Target, the S-protein homolog from Daucus carota subsp. sativus: MSPNSSIYLFMNILTSFLLLTTCMSRKEINMEITDRLPSSEPSLRLHCKSKDNDLGFHTLGLNQVYKWSFNVNFWASTLFWCNFWWDGKYAAFHVFDSKIWGSMGETDIYSYEVRADGFYFKMLDPKTRTLVWRHVNNWGN

Starting antibody Fv, with heavy (HC) and light (LC) chains each numbered sequentially: VH: QVQLQESGPGLVKPSETLSLTCAVSGHSIDEFNMLGWIRQPPGRGLEWIGSIFYSGLSDTNPSLKSRATISVDTSKNQFSLKLNSVTAADTAVYYCARNDARIDTIAYWGQGTLVTVSS VL: DIQLTQSPSFLSASVGDRVTIICRASQGINKWLAWYQQKPGKAPKLLIYAASRLQSGVPSRFSGSGSGTEFTLTISSLQPEDFATYYCQQYNSYPWTFGQGTKVEIK

The predicted pose of the binder on its target:
């Protein structure tokens, strides 16, 4: 077997594998945070950020939704955390972590509701195989 | 109790870089609280320079035309300001600051340090 | 950028007087406004946040009100230690901005 033929075949296989793994690792995640508080006043203030992106401050009234999208890469970790303020109460937590992304469900859509009794996340109930709202965090003092 | 202390040269020549460091004590720099720099020219009002978080994510006032760079060193519990190409208009008392994450706005201020830009 | 304009820029008042300072924003900022007190040679001190919430350790003679574009700081009975410059500050959005200040002198 000629050295040129063997080298080209190996390099083409390696190049194809690298292109395939890069393509397979890209996934768009869609985040939604919905105000489900008792009324539009007092309003909900939120501030979400990642290592590289400050998404700014947003004020929501009842049933308003804040949305954003980003790509998750096989080689990079992605973490979003948010601060929330409502009626003198405060909460902060990680709303997306690529390191535990698969264990939170198989969806590309991460939906949260902000309620008076805390924060809810939409997930698949493995028992009923239906989507349910899971209570995932509380308001602080 | 959180305490903030500015340090750096009090005199800087025009066109050079102003460089300040803020030492944070009482609490570690954490992921939820914002660290910031505010300045006050003599006899004038307050100007927000910018902010930084634990991760290195920063925002600066567009009025400074990208001359300001804010950085954080969590291992030393410090954060810093560099302001490039200074002029006499940059003469001010410089405050480092920290918010209270529960209320969001600035709650803790350093004592302030005067930086004079003069030949 | 959101501009904040305070009125008056200067006032002179007697101990016991009711003092009112107004802050107007160039666009709506909901309730995301703070008030600071600054004495000569000192760093500013937070008095009021979220337009009307009193910071811990601040005397109850200080109060705040307003939403949207117009906000008021009130000192119900001026004390000698209230001689200072007062600033409003919006934290609705970056860049965070301050009013030009109101200097209060005690007669």
């Amino acid at each position: 077997m000629s050295p040129n033929s063997s080298i080209y075949l190996f390099m083409n296989i390696l190049t194809s594998f690298l292109l395939l793994t890069t393509c397979m690792s890209r996934k768009e995640i869609n985040m939604e945070i919905t105000d489900r508080l008792p009324s539009s006043e007092p309003s909900l203030r939120l501030h979400c950020k990642s290592k590289d992106n400050d998404l700014g401050f947003h004020t929501l009234g009842l049933n308003q939704v804040y949305k954003w999208s980003f790509n998750v890469n096989f080689w990079a970790s992605t973490l979003f955390w948010c601060n929330f303020w409502w009626d003198g109460k405060y909460a902060a937590f990680h709303v997306f972590d690529s390191k535990i992304w698969g264990s939170m469900g198989e969806t590309d859509i991460y939906s949260y509701e902000v309620r008076a009794d805390g924060f809810y996340f939409k997930m698949l109930d493995p028992k009923t195989r239906t989507l349910v709202w899971r209570h995932v965090n509380n308001w602080g003092n | 109790q959180v305490q903030l202390q500015e340090s750096g040269p009090g005199l800087v020549k025009p066109s050079e870089t102003l460089s300040l460091t803020c030492a944070v004590s009482g609490h570690s720099i954490d992921e939820f609280n914002m660290l910031g720099w505010i300045r006050q020219p003599p006899g004038r009002g307050l100007e927000w320079i910018g902010s930084i978080f634990y991760s290195g994510l920063s925002d600066t006032n567009p009025s400074l035309k990208s001359r300001a760079t804010i950085s954080v060193d969590t291992s030393k519990n410090q954060f810093s300001l560099k302001l490039n190409s200074v002029t006499a208009a940059d003469t001010a008392v410089y405050y480092c600051a920290r918010n209270d994450a529960r209320i969001d706005t600035i709650a803790y201020w350093g004592q302030g340090t005067l930086v004079t830009v003069s030949s | 950028d959101i501009q904040l304009t305070q009125s008056p820029s200067f006032l002179s008042a007697s101990v016991g007087d009711r003092v009112t300072i107004i802050c107007r924003a160039s666009q709506g900022i909901n309730k995301w406004l703070a008030w600071y007190q600054q004495k000569p040679g000192k760093a500013p001190k937070l008095l009021i946040y979220a337009a009307s919430r009193l910071q811990s350790g601040v005397p109850s003679r200080f109060s705040g009100s307003g939403s949207g574009t117009e906000f008021t700081l009130t000192i119900s009975s001026l004390q000698p230690e209230d001689f200072a410059t007062y600033y409003c500050q919006q934290y609705n959005s970056y860049p965070w901005t301050f009013g030009q200040g109101t200097k209060v002198e005690i007669k």

All structures and binding outcomes here come from a prediction model, and none has been measured.

## Step 1

What do HC F32L and LC Y91E do to the starting design?

Result: The variant ranks far worse, so the starting design remains the parent, the best so far. HC Phe32 lay against target Ala92, and LC Tyr91 against target Arg45. Losing these rings may remove important packing, but the variant cannot be placed reliably.

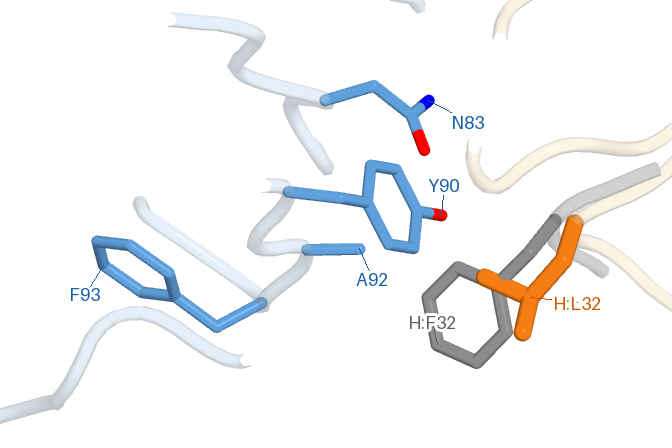
HC F32L, with the old side chain gray, the new one orange, and target Asn83, Tyr90, Ala92 and Phe93 blue. In every panel, a dashed line is a polar contact in that particular model; only those that persist from model to model count as bonds in the text.

## Step 2

How does the design fare with LC Y91Q and LC Y94S?

Result: It is predicted to bind worse. LC Gln91 keeps the backbone hydrogen bond to target Arg45 but not the packing, and LC Ser94 gives up target Phe57. Several HC contacts also shift. The smaller polar side chains probably cover this surface less well.

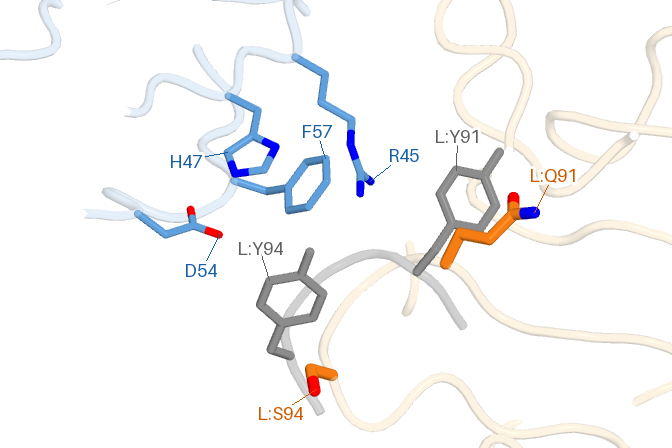
LC Y91Q and Y94S with target Arg45, His47, Asp54 and Phe57.

## Step 3

What follows from LC N92M with LC W96I?

Result: The pair is computed to be unfavorable. LC residue 92 only grazes the target in either form, while LC Ile96 loses the tryptophan's contact with target Phe57. That lost aromatic pairing is a plausible cause, though HC Glu31 also loses its hydrogen bond to target His94.

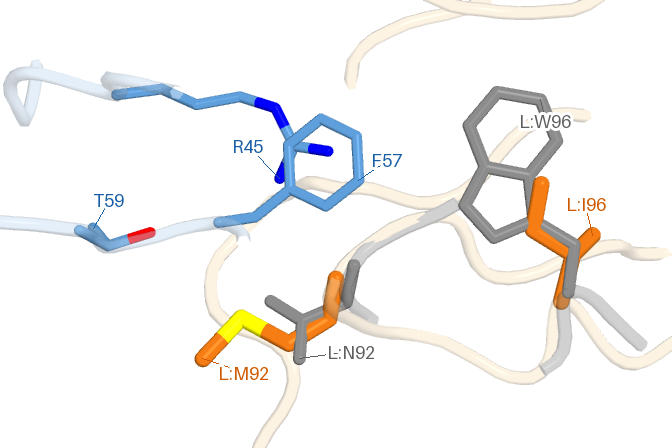
LC N92M and W96I with target Arg45, Phe57 and Thr59.

## Step 4

Do LC N92L and LC Y94V help or hurt?

Result: Predicted binding is far worse. LC Leu92 stays marginal, and LC Val94 lacks the tyrosine's contact with target Phe57. LC Trp96 also leaves that ring, and LC Tyr91 stops packing against target Arg45. Despite new HC contacts, the whole LC loop appears to loosen.

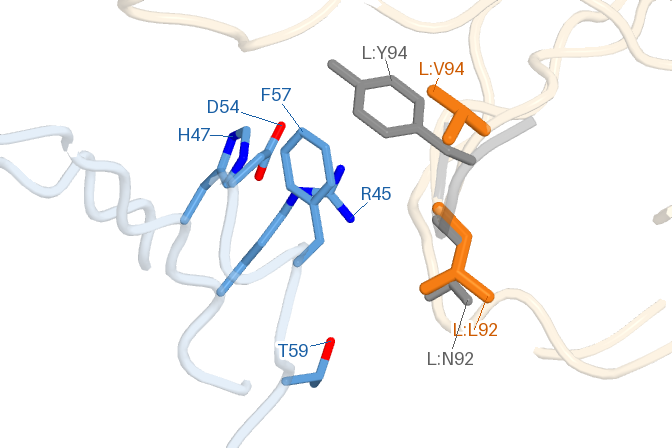
LC N92L and Y94V with target Arg45, Asp54 and Phe57.

## Step 5

What happens with HC F53R and LC Y91V?

Result: This design ranks far worse, with no dependable placement. HC Phe53 rested on target His47 and Lys49, where arginine could be repelled by the lysine. LC Val91 also lacks the ring that met target Arg45, so either edit could be responsible.

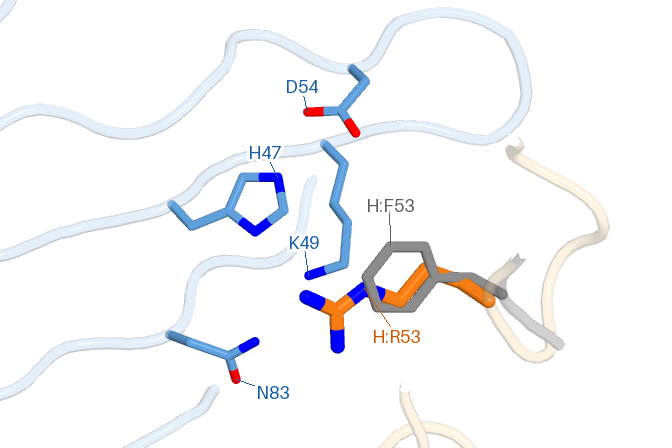
HC F53R, laid onto the parent's pose, with target His47, Lys49 and Asp54.

## Step 6

How do LC W32Y and LC N92G compare with the parent?

Result: They are computed to be strongly unfavorable, and the binding mode becomes uncertain. LC Trp32 lay along target Arg45 and hydrogen-bonded to target Thr59. Tyrosine may be unable to do both, and glycine, replacing an asparagine with little contact, may make its loop too flexible.

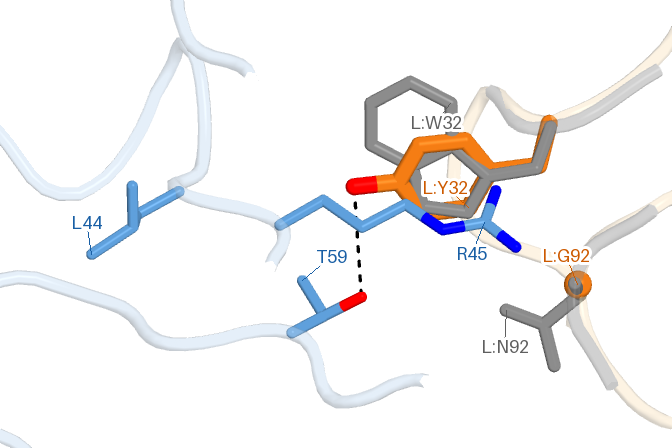
LC W32Y and N92G with target Leu44, Arg45 and Thr59.

## Step 7

What is the effect of HC F53Y with HC L57V?

Result: The variant is predicted to bind better and becomes the parent. HC Tyr53 preserves the ring's packing against target His47 and Lys49. The shorter HC Val57 keeps target Asn53 and Asp54 while releasing Lys49 and Asp52.

Target Asp54 now gains a hydrogen bond from LC Tyr94 and no longer sits close to the like charge of HC Asp59. HC Phe32 adds a backbone hydrogen bond to target Asn83. These shifts may explain the gain, which cannot be assigned to either edit alone.

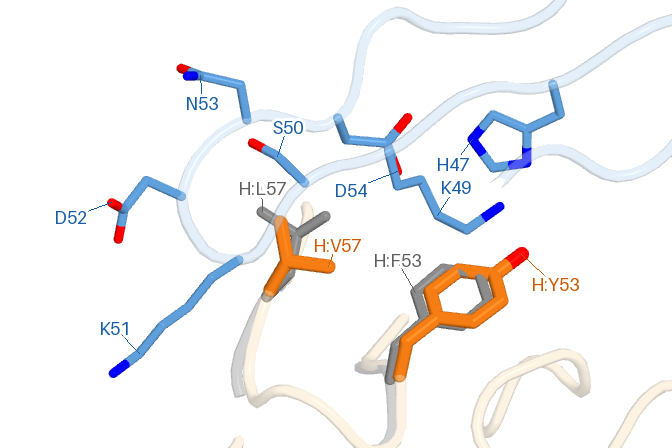
HC F53Y and L57V with target His47, Lys49, Asn53 and Asp54.

## Step 8

Where do HC V57S and LC N30Q leave the design?

Result: It ranks far worse, and its position on the target is unresolved. HC Val57 touched target Asn53 and Asp54, and LC Asn30 touched target Thr59. Serine may offer too little packing surface, or the longer glutamine may fit poorly.

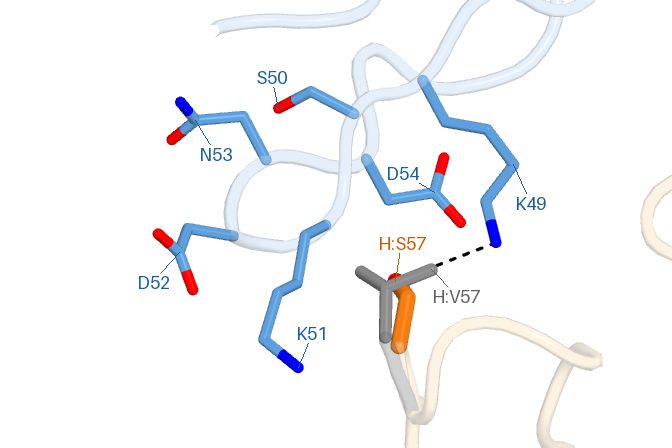
HC V57S beside the target stretch from Lys49 to Asp54.

## Step 9

What comes of HC F32W with LC Y94Q?

Result: The combination is computed to be unfavorable. HC Trp32 keeps target Trp81, Ala92 and Phe93 and adds His94. LC Gln94 still meets target Phe57 but loses both the hydrogen bond and the packing with target Asp54, a loss that may outweigh the added contacts.

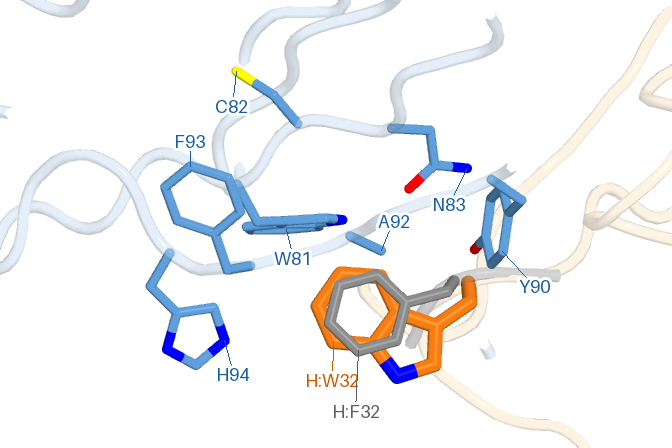
HC F32W with target Trp81, Ala92, Phe93 and His94.

## Step 10

How does the parent respond to HC D59S and LC N30D?

Result: The new design ranks better, and both edits carry forward. HC residue 59 has no stable contact before or after. LC Asp30 keeps target Thr59 and gains a hydrogen bond to target Ser43, although it lies near the negative target Glu41. That bond may help, as may removing an HC acid from the vicinity of target Asp54.

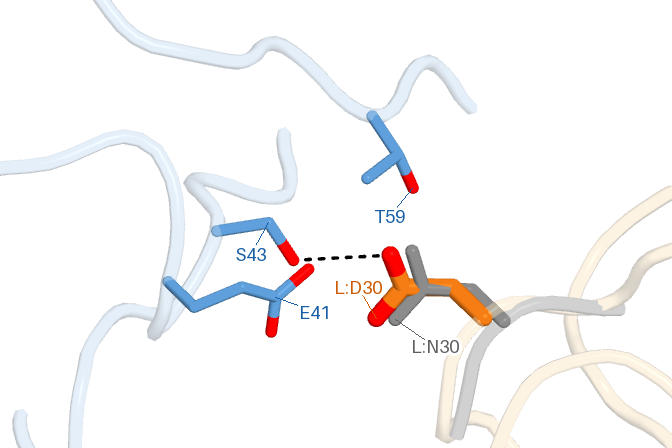
LC N30D with target Glu41, Ser43 and Thr59.

## Step 11

What do HC D104V and LC R53T change?

Result: The variant is predicted to bind far worse and has no trustworthy placement. HC Asp104 formed a salt bridge with target Arg45, and LC Arg53 another with target Asp87. Neutral replacements can form neither, which suggests that at least one of these charge pairs matters.

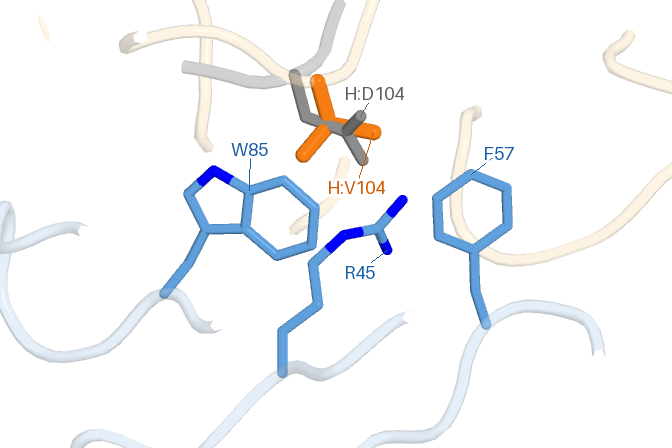
HC D104V, laid onto the parent's pose, with target Arg45, Phe57 and Trp85.

## Step 12

How do HC I103S and LC W96F turn out?

Result: They rank about the same, so the parent stays. HC residue 103 only brushes target Trp85 either way, and LC Phe96 maintains the contact with target Phe57. A smaller aromatic ring seems sufficient there.

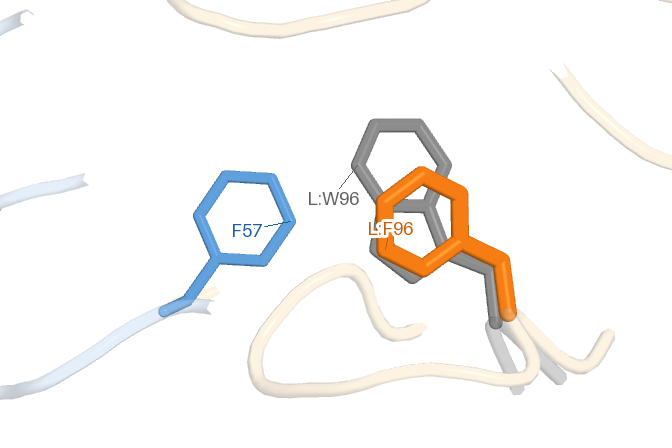
LC W96F with target Phe57.

## Step 13

What happens when HC F32I accompanies LC Y94Q?

Result: The design ranks far worse, with no clear binding mode. HC Phe32 sat against target Trp81 and Ala92, while LC Tyr94 engaged target Asp54, Gly56 and Phe57. LC Y94Q came with a smaller drop in step 9, hinting that HC position 32 prefers a ring, although the parents differ.

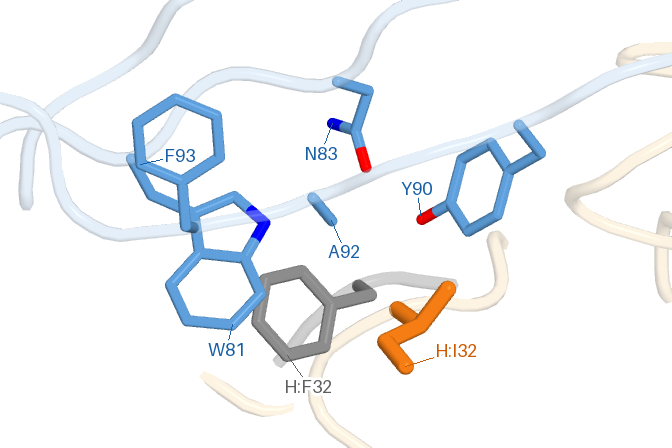
HC F32I with target Trp81, Asn83 and Ala92.

## Step 14

Do HC V57L and LC Y91A raise or lower the ranking?

Result: They rank far worse. HC Leu57 regains target Lys49 and Asp52, while LC Ala91 keeps only its backbone hydrogen bond to target Arg45. HC Tyr53 also loses a hydrogen bond to target His47. As in step 2, the backbone bond seems a poor substitute for a ring, though neither step isolates it.

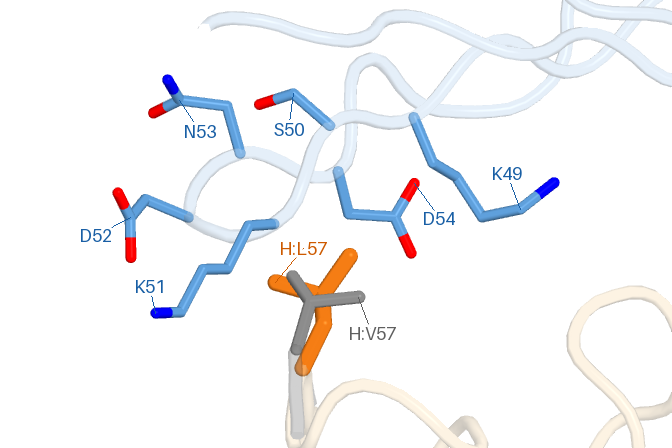
HC V57L with target Lys49, Asp52, Asn53 and Asp54.

## Step 15

What is the outcome of HC Y53W with HC D104L?

Result: These edits are computed to be strongly unfavorable, leaving the complex poorly defined. HC Tyr53 hydrogen-bonded to target His47, where tryptophan may be too bulky. Leucine, like valine in step 11, cannot replace the salt bridge from HC Asp104 to target Arg45.

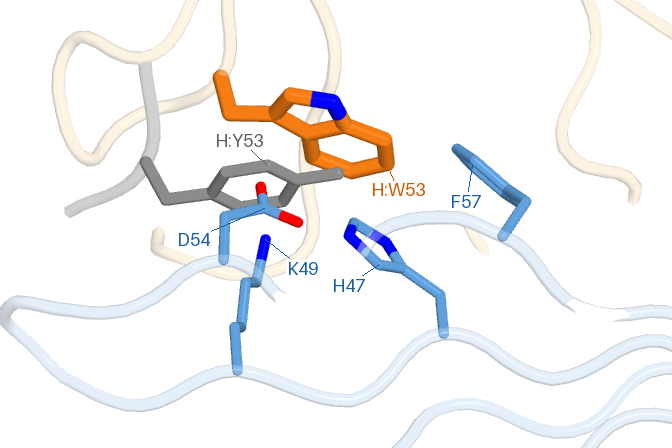
HC Y53W with target His47, Lys49, Asp54 and Phe57.

## Step 16

How does HC N33A fare alongside LC W96F?

Result: The pair is computed to be favorable and joins the parent. HC residue 33 makes no lasting contact in either form, and LC Phe96 still meets target Phe57. HC Phe32 gains target His94, while HC Glu31 loses its backbone hydrogen bond to target Trp81 and LC Asp30 leaves target Thr59. Comparison with step 12 hints at a role for the alanine, but the contacts do not explain the gain.

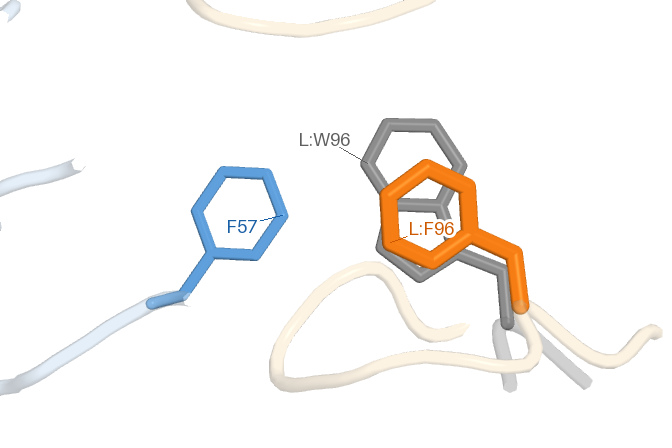
LC W96F beside target Phe57.

## Step 17

What do HC A101R and LC S93T bring?

Result: The variant is predicted to bind worse and is set aside. HC Arg101 keeps alanine's contacts with target Trp85 and Tyr90, and LC Thr93 loses a faint touch on target Phe57. HC Arg102 trades its backbone hydrogen bond to target Trp85 for a bond to the backbone of target Asn141, so its larger neighbor may be disturbing the loop.

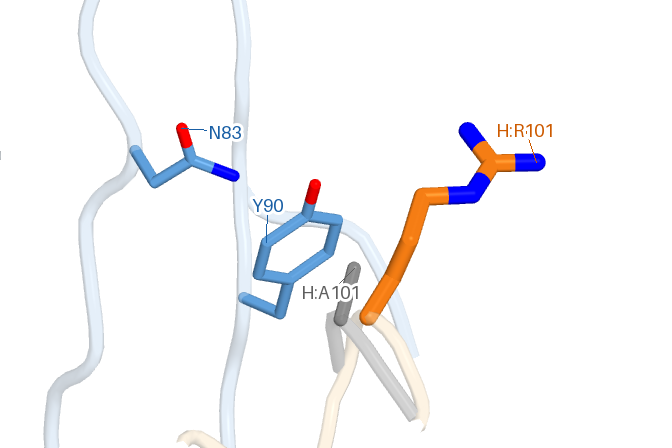
HC A101R with target Asn83 and Tyr90.

## What this target wants

The best design comes from step 16 and ranks far better than the start. It carries HC N33A, F53Y, L57V and D59S with LC N30D and W96F, and its interface is predicted with confidence.

Final sequence: VH: QVQLQESGPGLVKPSETLSLTCAVSGHSIDEFAMLGWIRQPPGRGLEWIGSIYYSGVSSTNPSLKSRATISVDTSKNQFSLKLNSVTAADTAVYYCARNDARIDTIAYWGQGTLVTVSS VL: DIQLTQSPSFLSASVGDRVTIICRASQGIDKWLAWYQQKPGKAPKLLIYAASRLQSGVPSRFSGSGSGTEFTLTISSLQPEDFATYYCQQYNSYPFTFGQGTKVEIK

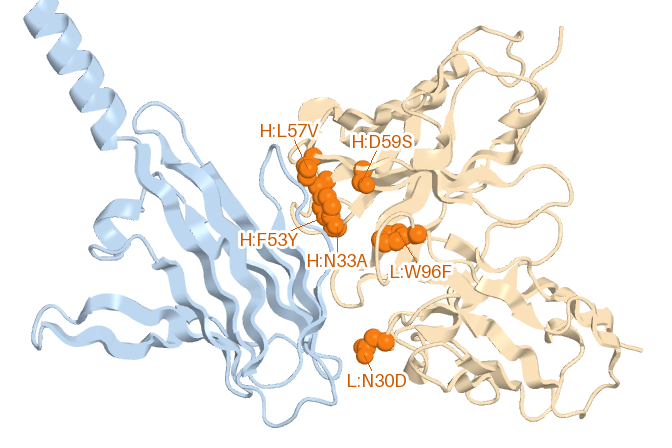
The final complex, with the target pale blue, the binder pale orange and side chains that differ from the start as orange spheres.

Because edits came in pairs, preferences at single positions are inferences. The predictions favor aromatic side chains across the interface: LC Trp32 and Tyr91 against target Arg45, LC Tyr94 spanning target Asp54 and Phe57, and phenylalanine or tryptophan at LC 96 beside that same Phe57. They likewise favor HC Phe32 against target Trp81 and Ala92, and HC Tyr53 against target His47 and Lys49.

The favored designs keep two salt bridges, HC Asp104 to target Arg45 and LC Arg53 to target Asp87, along with backbone hydrogen bonds from HC Ala101 and Arg102 to target Trp85. Gains accompany modest edits: a compact valine at HC 57, small neutral residues at HC 33 and 59, and an aspartate at LC 30 that bonds to target Ser43.

The predictions argue against swapping the contacting rings for nonaromatic side chains, removing the salt bridges, or introducing arginine at HC 53 or 101.